A helical minibinder against an Erwiniaceae toxin

The surface covered by the binder was a patch of helix and loop on a toxin from Erwiniaceae, where several acidic side chains and a lysine lay among leucines, valines and a tyrosine. The binder was a helical miniprotein of 70 residues. All structures and changes in binding described here were computed, and none was measured.

The target sequence, possibly a single domain of the toxin: MPTSAIGQGQEVLRCLPPESHWRILLVYLLEKHFGLELNDTPFCSESVILQHIEAGITLADAINFNIEKYELVRVDISSKAYSESEIFLTAADILKASRATGLTQRNLS

The starting binder: SLEEMRKRMLKKMLKIFVAISVPVKSDYDFVYSYIESGGDTKPAQKELKILEEKLSILRKIISDIFAALD

Co-folded model of the target and the binder:
Amino acid sequence: MPTSAIGQGQEVLRCLPPESHWRILLVYLLEKHFGLELNDTPFCSESVILQHIEAGITLADAINFNIEKYELVRVDISSKAYSESEIFLTAADILKASRATGLTQRNLS
Amino acid sequence: SLEEMRKRMLKKMLKIFVAISVPVKSDYDFVYSYIESGGDTKPAQKELKILEEKLSILRKIISDIFAALD
């Protein structure tokens, strides 16, 4: 019997399928931070997104894995940054993206 | 190994093409906004088409690199 423990807060997103919520955030995060369109990446496939969700992988972890795998570079950080830890996204970055895209309400936190 | 060198080359190419695409996308967005705000002229439309074609080529290259690294 599967639980709905794939990422916290999935119950509060009943208006949108979980994969649609991921897609909206991925479009924002990939373009803002890496200059990529969703369709450039493996996440263009809904089944890939669903596989991550079903595996209990958080959105931040999914993106950060791809940063390591493909050695992505940030396009939104000035070259003065130290680069290593600042390349990766944090939970705060995901929350900011949720607010910027209109997905975050008080009940999403 | 040859596979490790291939992947390193592909990752370098990815960085290069993404870097090229950023200003092209910025130019596209600027011209698009200019047209939408009342600058809908034949030269502006021609420029938008050129930028769209460049972006299409760049995005395909980037997508192919991701596929080759997968």

On the binder's first helix, Lys11 and Lys15 formed salt bridges with target Glu71, and Lys15 also lay against target Val73. Binder Val22 met target Val75, while binder Lys25 paired with target Glu31, which had the like charge of binder Asp29 nearby. On the second helix, Arg59 bridged target Glu37 and Asp40, Ser63 touched target Asp40, and Phe66 and Leu69 converged on target Tyr70. The binder's terminal Asp70 paired with target Lys69. Each variant was made from, and compared with, the current lead, initially this design.

The first variant combined p.Lys11Gln and p.Leu69Phe, and predicted binding was much weaker. Glutamine could not keep the salt bridge to target Glu71, and phenylalanine put a larger, rigid group where leucine had met target Tyr70. No reliable bound arrangement emerged, so either change could have been responsible.

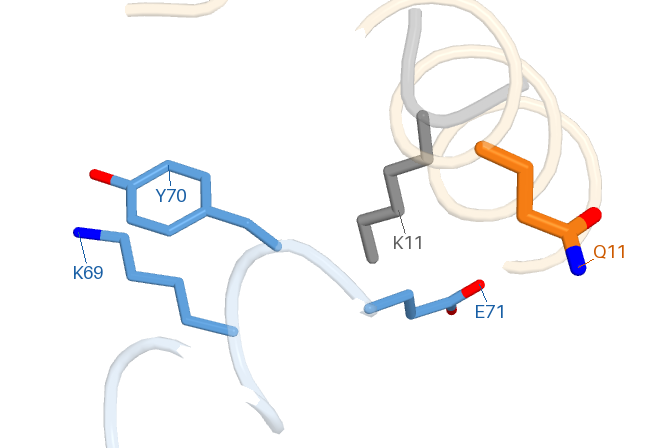
The change p.Lys11Gln, overlaid on the earlier pose near target Lys69, Tyr70 and Glu71, with the old side chain gray, the new one orange and target residues blue. Each close-up shows one of several predicted models, with close polar atoms joined by dashes; the description keeps to bonds found in a majority of the models.

On its own, p.Arg59Tyr was strongly disfavored by the calculation. Arginine had lain against target Glu37 and Asp40, its guanidinium group pairing with both carboxylates. Tyrosine offers bulk and a hydroxyl but no positive charge, which probably explains why the binder could no longer be placed with confidence.

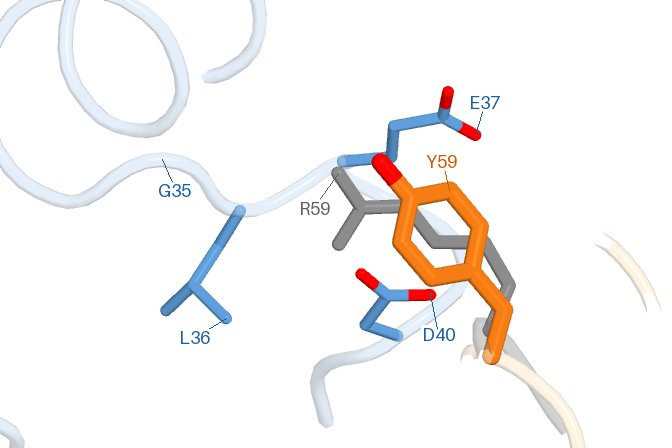
The change p.Arg59Tyr beside target Leu36, Glu37 and Asp40.

With p.Lys25Ser and p.Phe66Trp, the modelled interaction got much weaker. Binder Phe66 had nestled among target Leu36, Asp40, Thr41, Pro42, Tyr70 and Leu72, a site that may not have had room for an indole. Serine also gave up the salt bridge to target Glu31, and the uncertain model could not separate these effects.

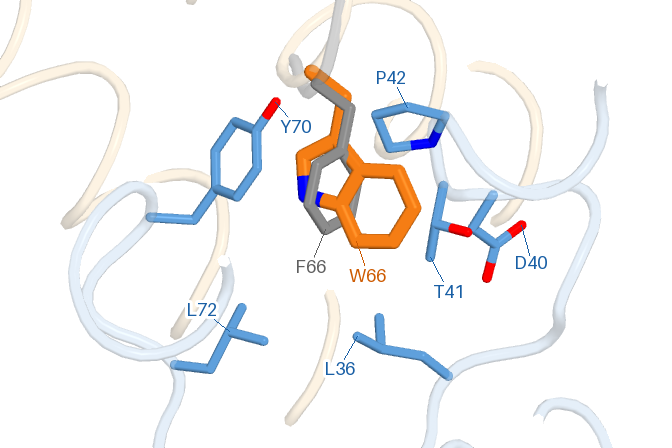
The change p.Phe66Trp among target Leu36, Asp40, Thr41, Pro42, Tyr70 and Leu72.

Pairing p.Met5Glu with p.Leu14Asn made predicted binding weaker. Binder Met5 had no persistent contact with the target, and Leu14 only grazed target Tyr70 and Leu72. Asparagine is polar and a poor helix former, so it may have disturbed the edge of the interface, but there was no dependable complex to confirm that.

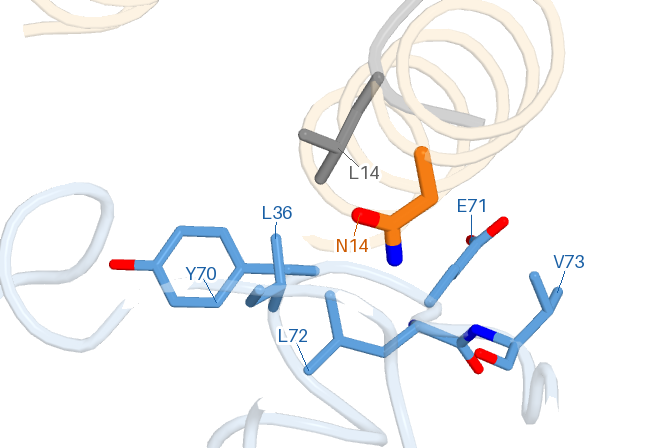
The change p.Leu14Asn near target Leu36, Tyr70 and Leu72.

The calculation heavily disfavored p.Ser63Tyr together with p.Asp70Lys. The small serine had sat against target Asp40, where a tyrosine might have been crowded, and the new lysine replaced an attraction to target Lys69 with a likely repulsion. Both explanations remained inferences, since the variant found no well-defined position.

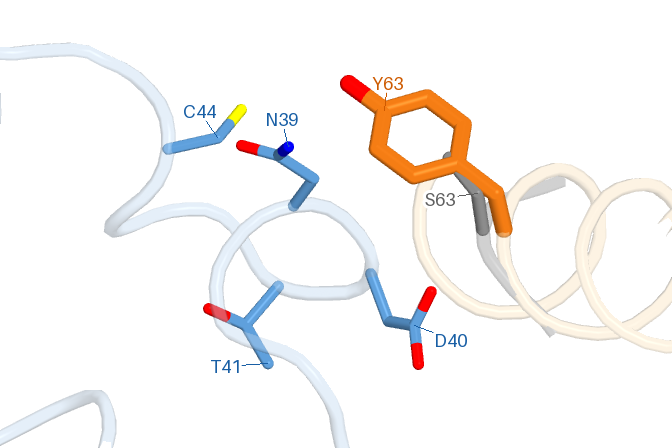
The change p.Ser63Tyr beside target Asn39, Asp40 and Thr41.

For p.Ser21Ala with p.Phe66Asn, predicted binding was far weaker. Binder Ser21 had merely brushed target Gly35, whereas Phe66 had spanned the site between target Leu36 and Tyr70. Exchanging that ring for a short amide seemed the likelier reason the binding mode became uncertain, although neither change was tested alone.

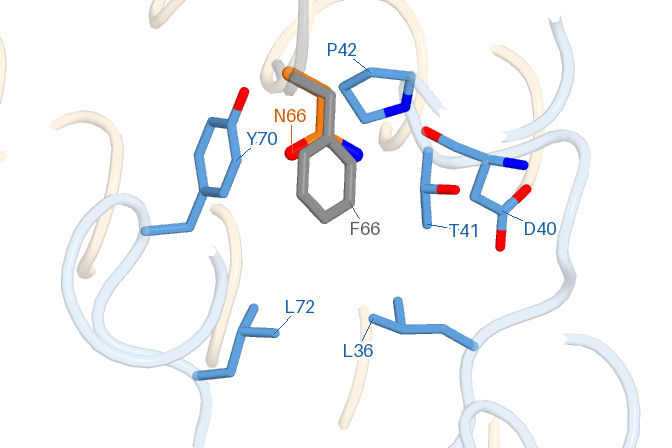
The change p.Phe66Asn among target Leu36, Asp40, Tyr70 and Leu72.

The single change p.Leu69Glu left the modelled interaction much weaker. Leucine had offered a nonpolar surface to target Tyr70, and with glutamate no convincing complex formed. A carboxylate is costly to withdraw from water, so this modest-looking contact appeared to depend on its hydrophobic character.

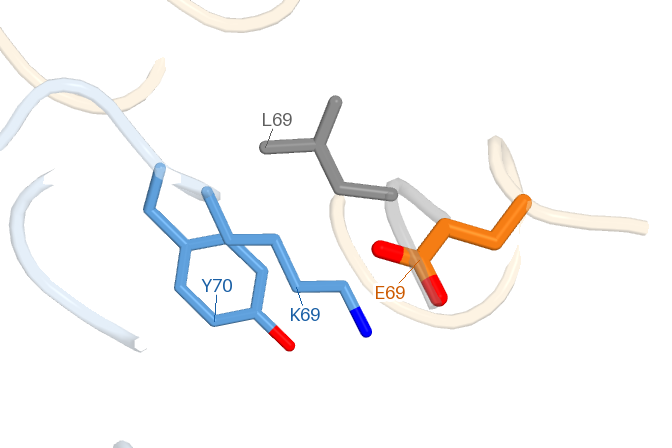
The change p.Leu69Glu next to target Lys69 and Tyr70.

A variant carrying p.Lys11Tyr and p.Lys25Arg was strongly disfavored by the calculation. Arginine kept the charge that had paired with target Glu31, while tyrosine removed the charge facing target Glu71. That pointed tentatively to binder position 11, though the new contacts could not be read reliably.

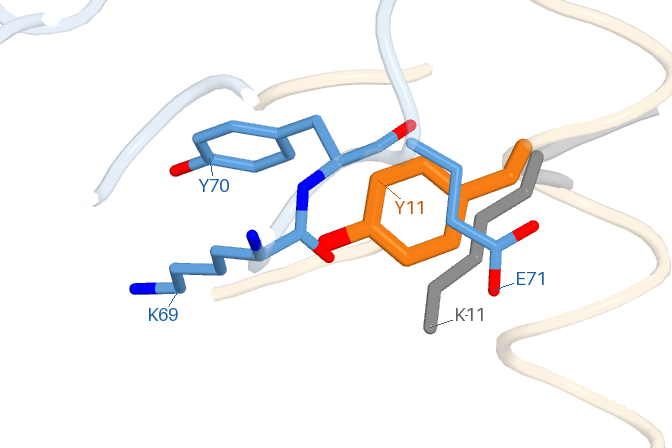
The change p.Lys11Tyr near target Lys69, Tyr70 and Glu71.

When p.Phe66Lys was combined with p.Leu69Trp, predicted binding became much weaker. Both original side chains had rested on target Tyr70. The variant brought a charge into a largely nonpolar site and a bulky ring beside it, and either could have left the binder without a settled position.

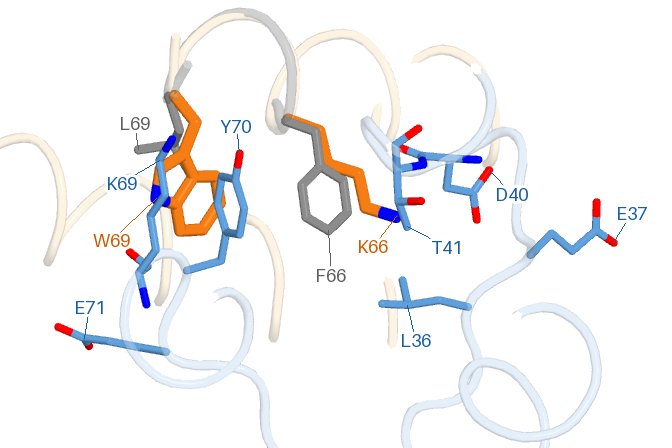
The changes p.Phe66Lys and p.Leu69Trp, with target Leu36, Asp40, Lys69 and Tyr70.

The changes p.Val24Pro and p.Phe66Glu made the modelled interaction far weaker. Binder Val24 had no regular partner on the target, but proline lacks a backbone amide hydrogen and may have distorted the first helix. Glutamate removed the aromatic ring and would have brought a like charge near target Asp40. The model was too uncertain to show which mattered more.

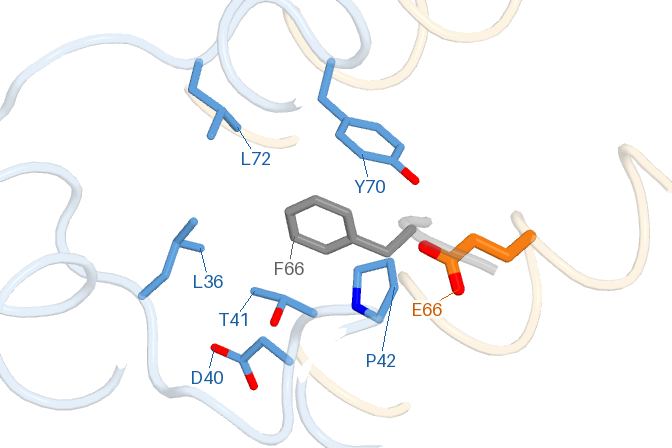
The change p.Phe66Glu among target Leu36, Asp40, Thr41 and Tyr70.

With p.Arg8Lys and p.Phe30Tyr, predicted binding was stronger, and this variant became the current lead. Both were conservative changes in the first helix, and neither position touched the target consistently before or after. The contacts did not explain the gain, and it could not be assigned to either change.

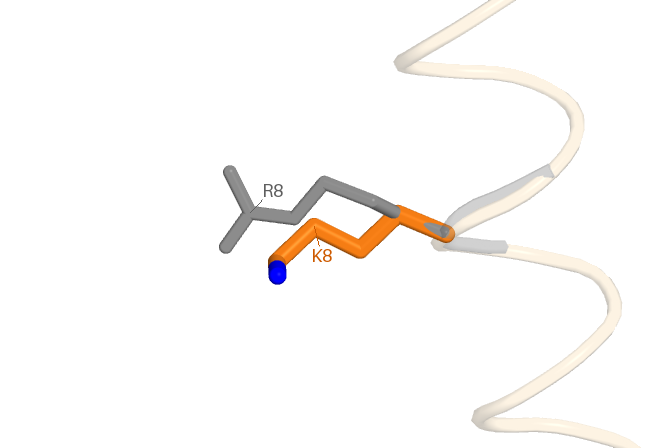
The change p.Arg8Lys, with no target residue close enough to be drawn.

On that background, p.Phe66Met with p.Leu69Trp was heavily disfavored by the calculation. Binder Phe66 had contacted target Leu36, Asp40, Thr41, Tyr70 and Leu72, with binder Leu69 also on that tyrosine. Both replacements were hydrophobic, yet no trustworthy complex resulted, suggesting that shape mattered at one or both positions.

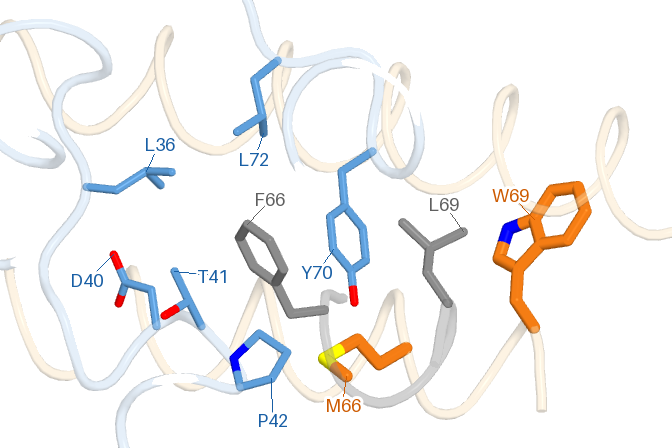
The changes p.Phe66Met and p.Leu69Trp, with target Leu36, Pro42, Tyr70 and Leu72.

Introducing p.Lys11Glu and p.Val22Ala gave much weaker predicted binding. The charge reversal would have set an acid against target Glu71 in place of a salt bridge, and alanine offered less surface to target Val75. The binder's placement became unreliable, as it had in the earlier pairs that replaced its Lys11.

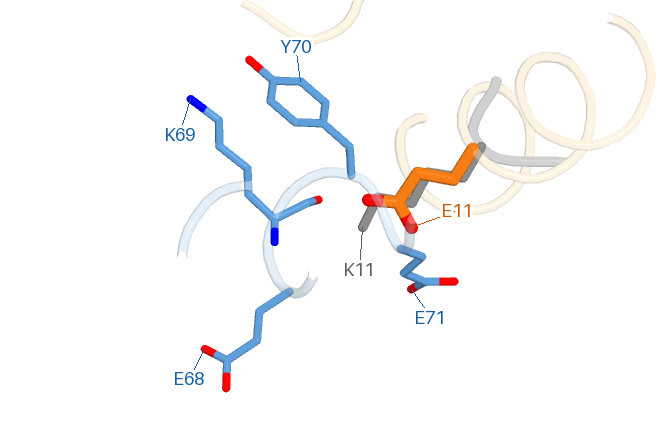
The change p.Lys11Glu near target Glu68, Lys69 and Glu71.

Together, p.Lys15Leu and p.Phe66Met weakened the modelled interaction greatly. Leucine might still have reached target Val73, but it could not pair with target Glu71 as lysine had. Methionine put a flexible chain where a flat ring had met target Leu36 and Tyr70. With no clear bound structure, both remained plausible causes.

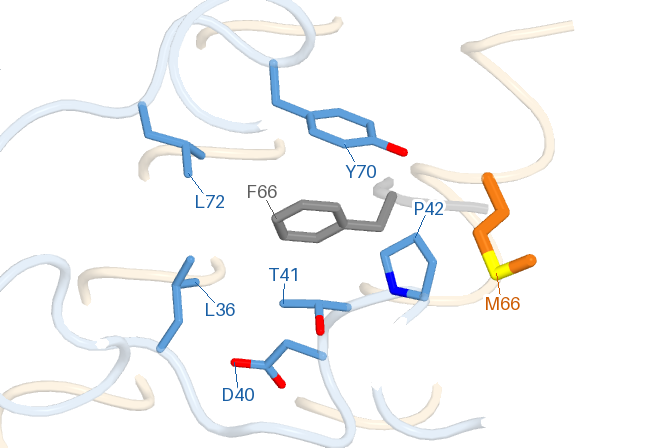
The change p.Phe66Met among target Leu36, Asp40, Tyr70 and Leu72.

The combination of p.Val22Ile and p.Ile62Glu was strongly disfavored by the calculation. In the current lead, Val22 touched target Val75 and Ile62 lay against target Asp40. An acid beside that aspartate looked more disruptive than an extra carbon beside the valine, although the poorly defined complex could not establish this.

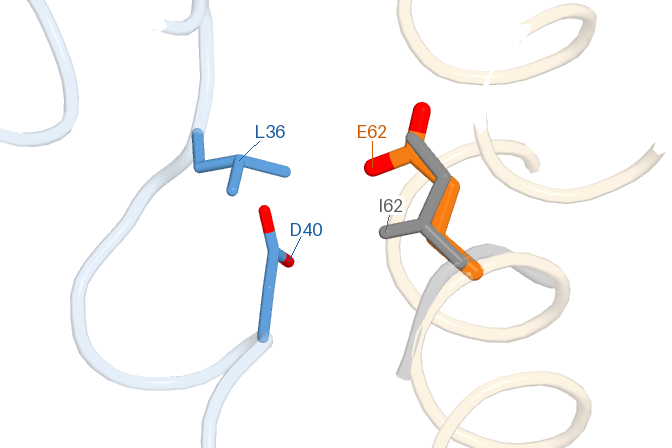
The change p.Ile62Glu beside target Leu36 and Asp40.

The single change p.Leu69Ile made the modelled interaction stronger and was carried forward in the current lead. Isoleucine kept the contact with target Tyr70, and the neighboring binder Asp70 gained a hydrogen bond to the same tyrosine. Moving the side-chain branch nearer the backbone, with size and hydrophobicity preserved, may have adjusted how the binder's end sat on the target.

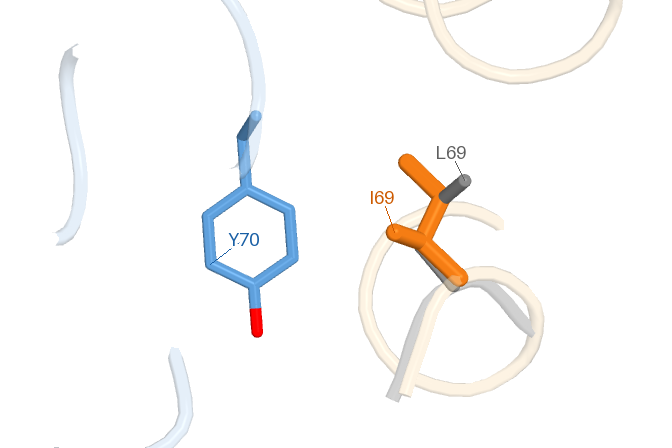
The change p.Leu69Ile next to target Tyr70.

A variant carrying p.Pro23Lys and p.Lys54Gln was favored by the calculation and became the current lead. Neither position had a lasting target contact before or after. Elsewhere, binder Lys25 lost its salt bridge to target Glu31, and binder Asp29 was no longer close to that like charge. Removing a proline may have reshaped the first helix, but the contacts did not settle the cause or separate the changes.

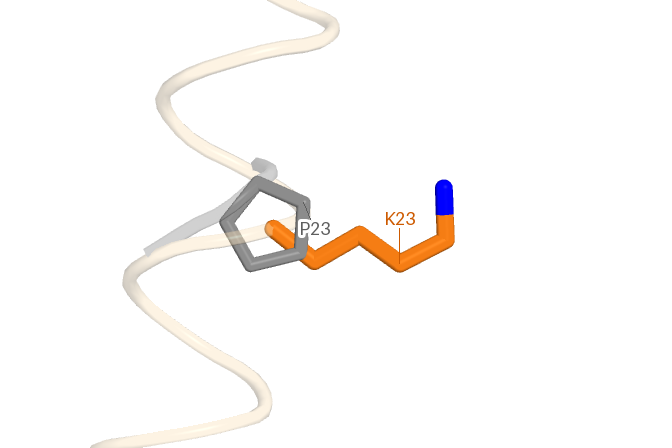
The change p.Pro23Lys, with no target residue near enough to be shown.

For p.Arg59Tyr with p.Phe66Tyr, predicted binding was far weaker. The first change removed the salt bridges to target Glu37 and Asp40 and had already been damaging alone. The second added a hydroxyl to the ring lying among target Leu36, Asp40, Thr41 and Tyr70. The binder could not be placed reliably, and whether the hydroxyl contributed remained open.

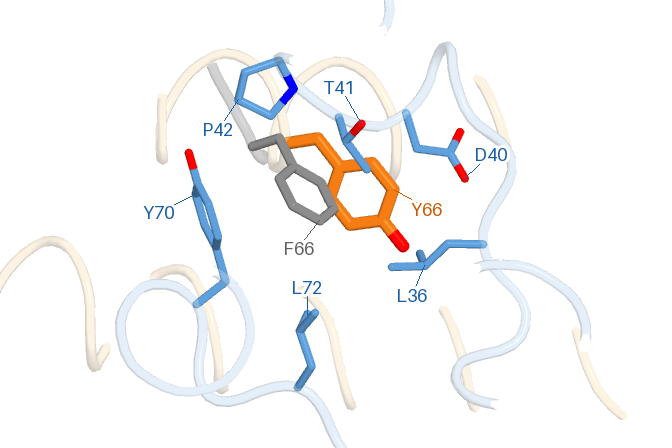
The change p.Phe66Tyr among target Leu36, Asp40, Thr41 and Tyr70.

With p.Asp70Trp alone, the modelled interaction got much weaker. Aspartate had made a salt bridge to target Lys69 and a hydrogen bond to target Tyr70. Tryptophan gave no convincing complex, probably because a large neutral ring could not stand in for that small charged group.

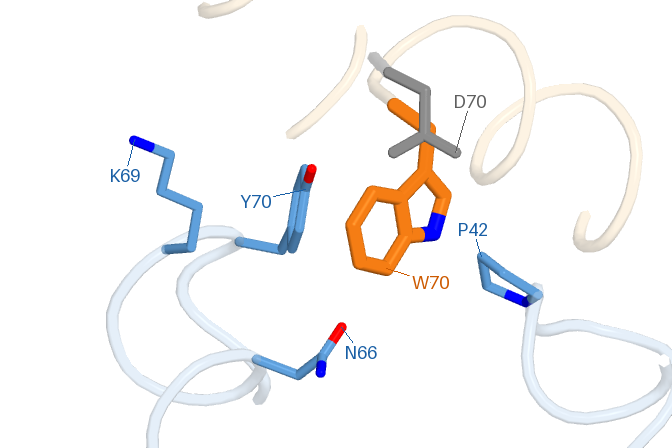
The change p.Asp70Trp near target Pro42, Asn66, Lys69 and Tyr70.

The best design overall carried p.Arg8Lys, p.Pro23Lys, p.Phe30Tyr, p.Lys54Gln and p.Leu69Ile. Its predicted binding was much stronger than that of the starting binder, and its interface was modelled with confidence.

Its sequence: SLEEMRKKMLKKMLKIFVAISVKVKSDYDYVYSYIESGGDTKPAQKELKILEEQLSILRKIISDIFAAID

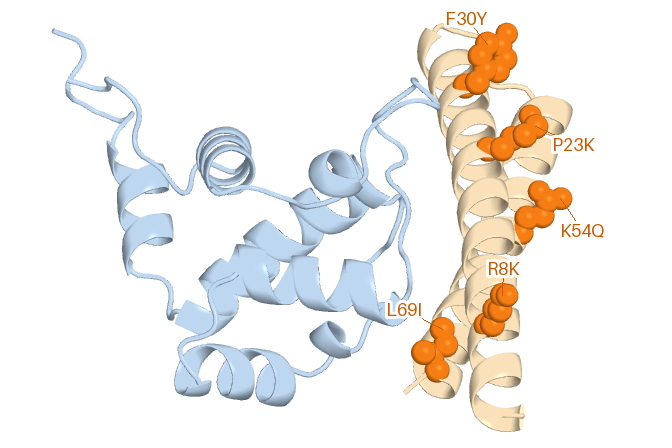
The whole final complex, with the target pale blue, the binder pale orange and the side chains that differ from the start as orange spheres.

The predictions favored a binder that met this target's acids with positive charge. Binder Arg59 paired with target Glu37 and Asp40, while binder Lys11 and Lys15 shared target Glu71, with Lys11 also hydrogen bonding to the backbone of target Lys69. At the binder's end they favored an acid, Asp70, facing target Lys69 and Tyr70. Single changes supported the roles of binder Arg59 and Asp70, whereas the evidence for the lysines came from pairs.

The favored nonpolar contacts were binder Phe66 between target Leu36 and Tyr70, binder Val22 on target Val75, and binder Ile62 against target Asp40, with isoleucine preferred to leucine at binder position 69. Every variant that replaced Phe66 was strongly disfavored, though each carried another change. By these predictions, a designer should avoid neutralizing or reversing the charges at binder positions 11, 15, 59 and 70, putting charge at 62, 66 or 69, and enlarging the side chains around target Tyr70. The salt bridge to target Glu31 appeared dispensable, and the other favored changes lay at positions without lasting target contact.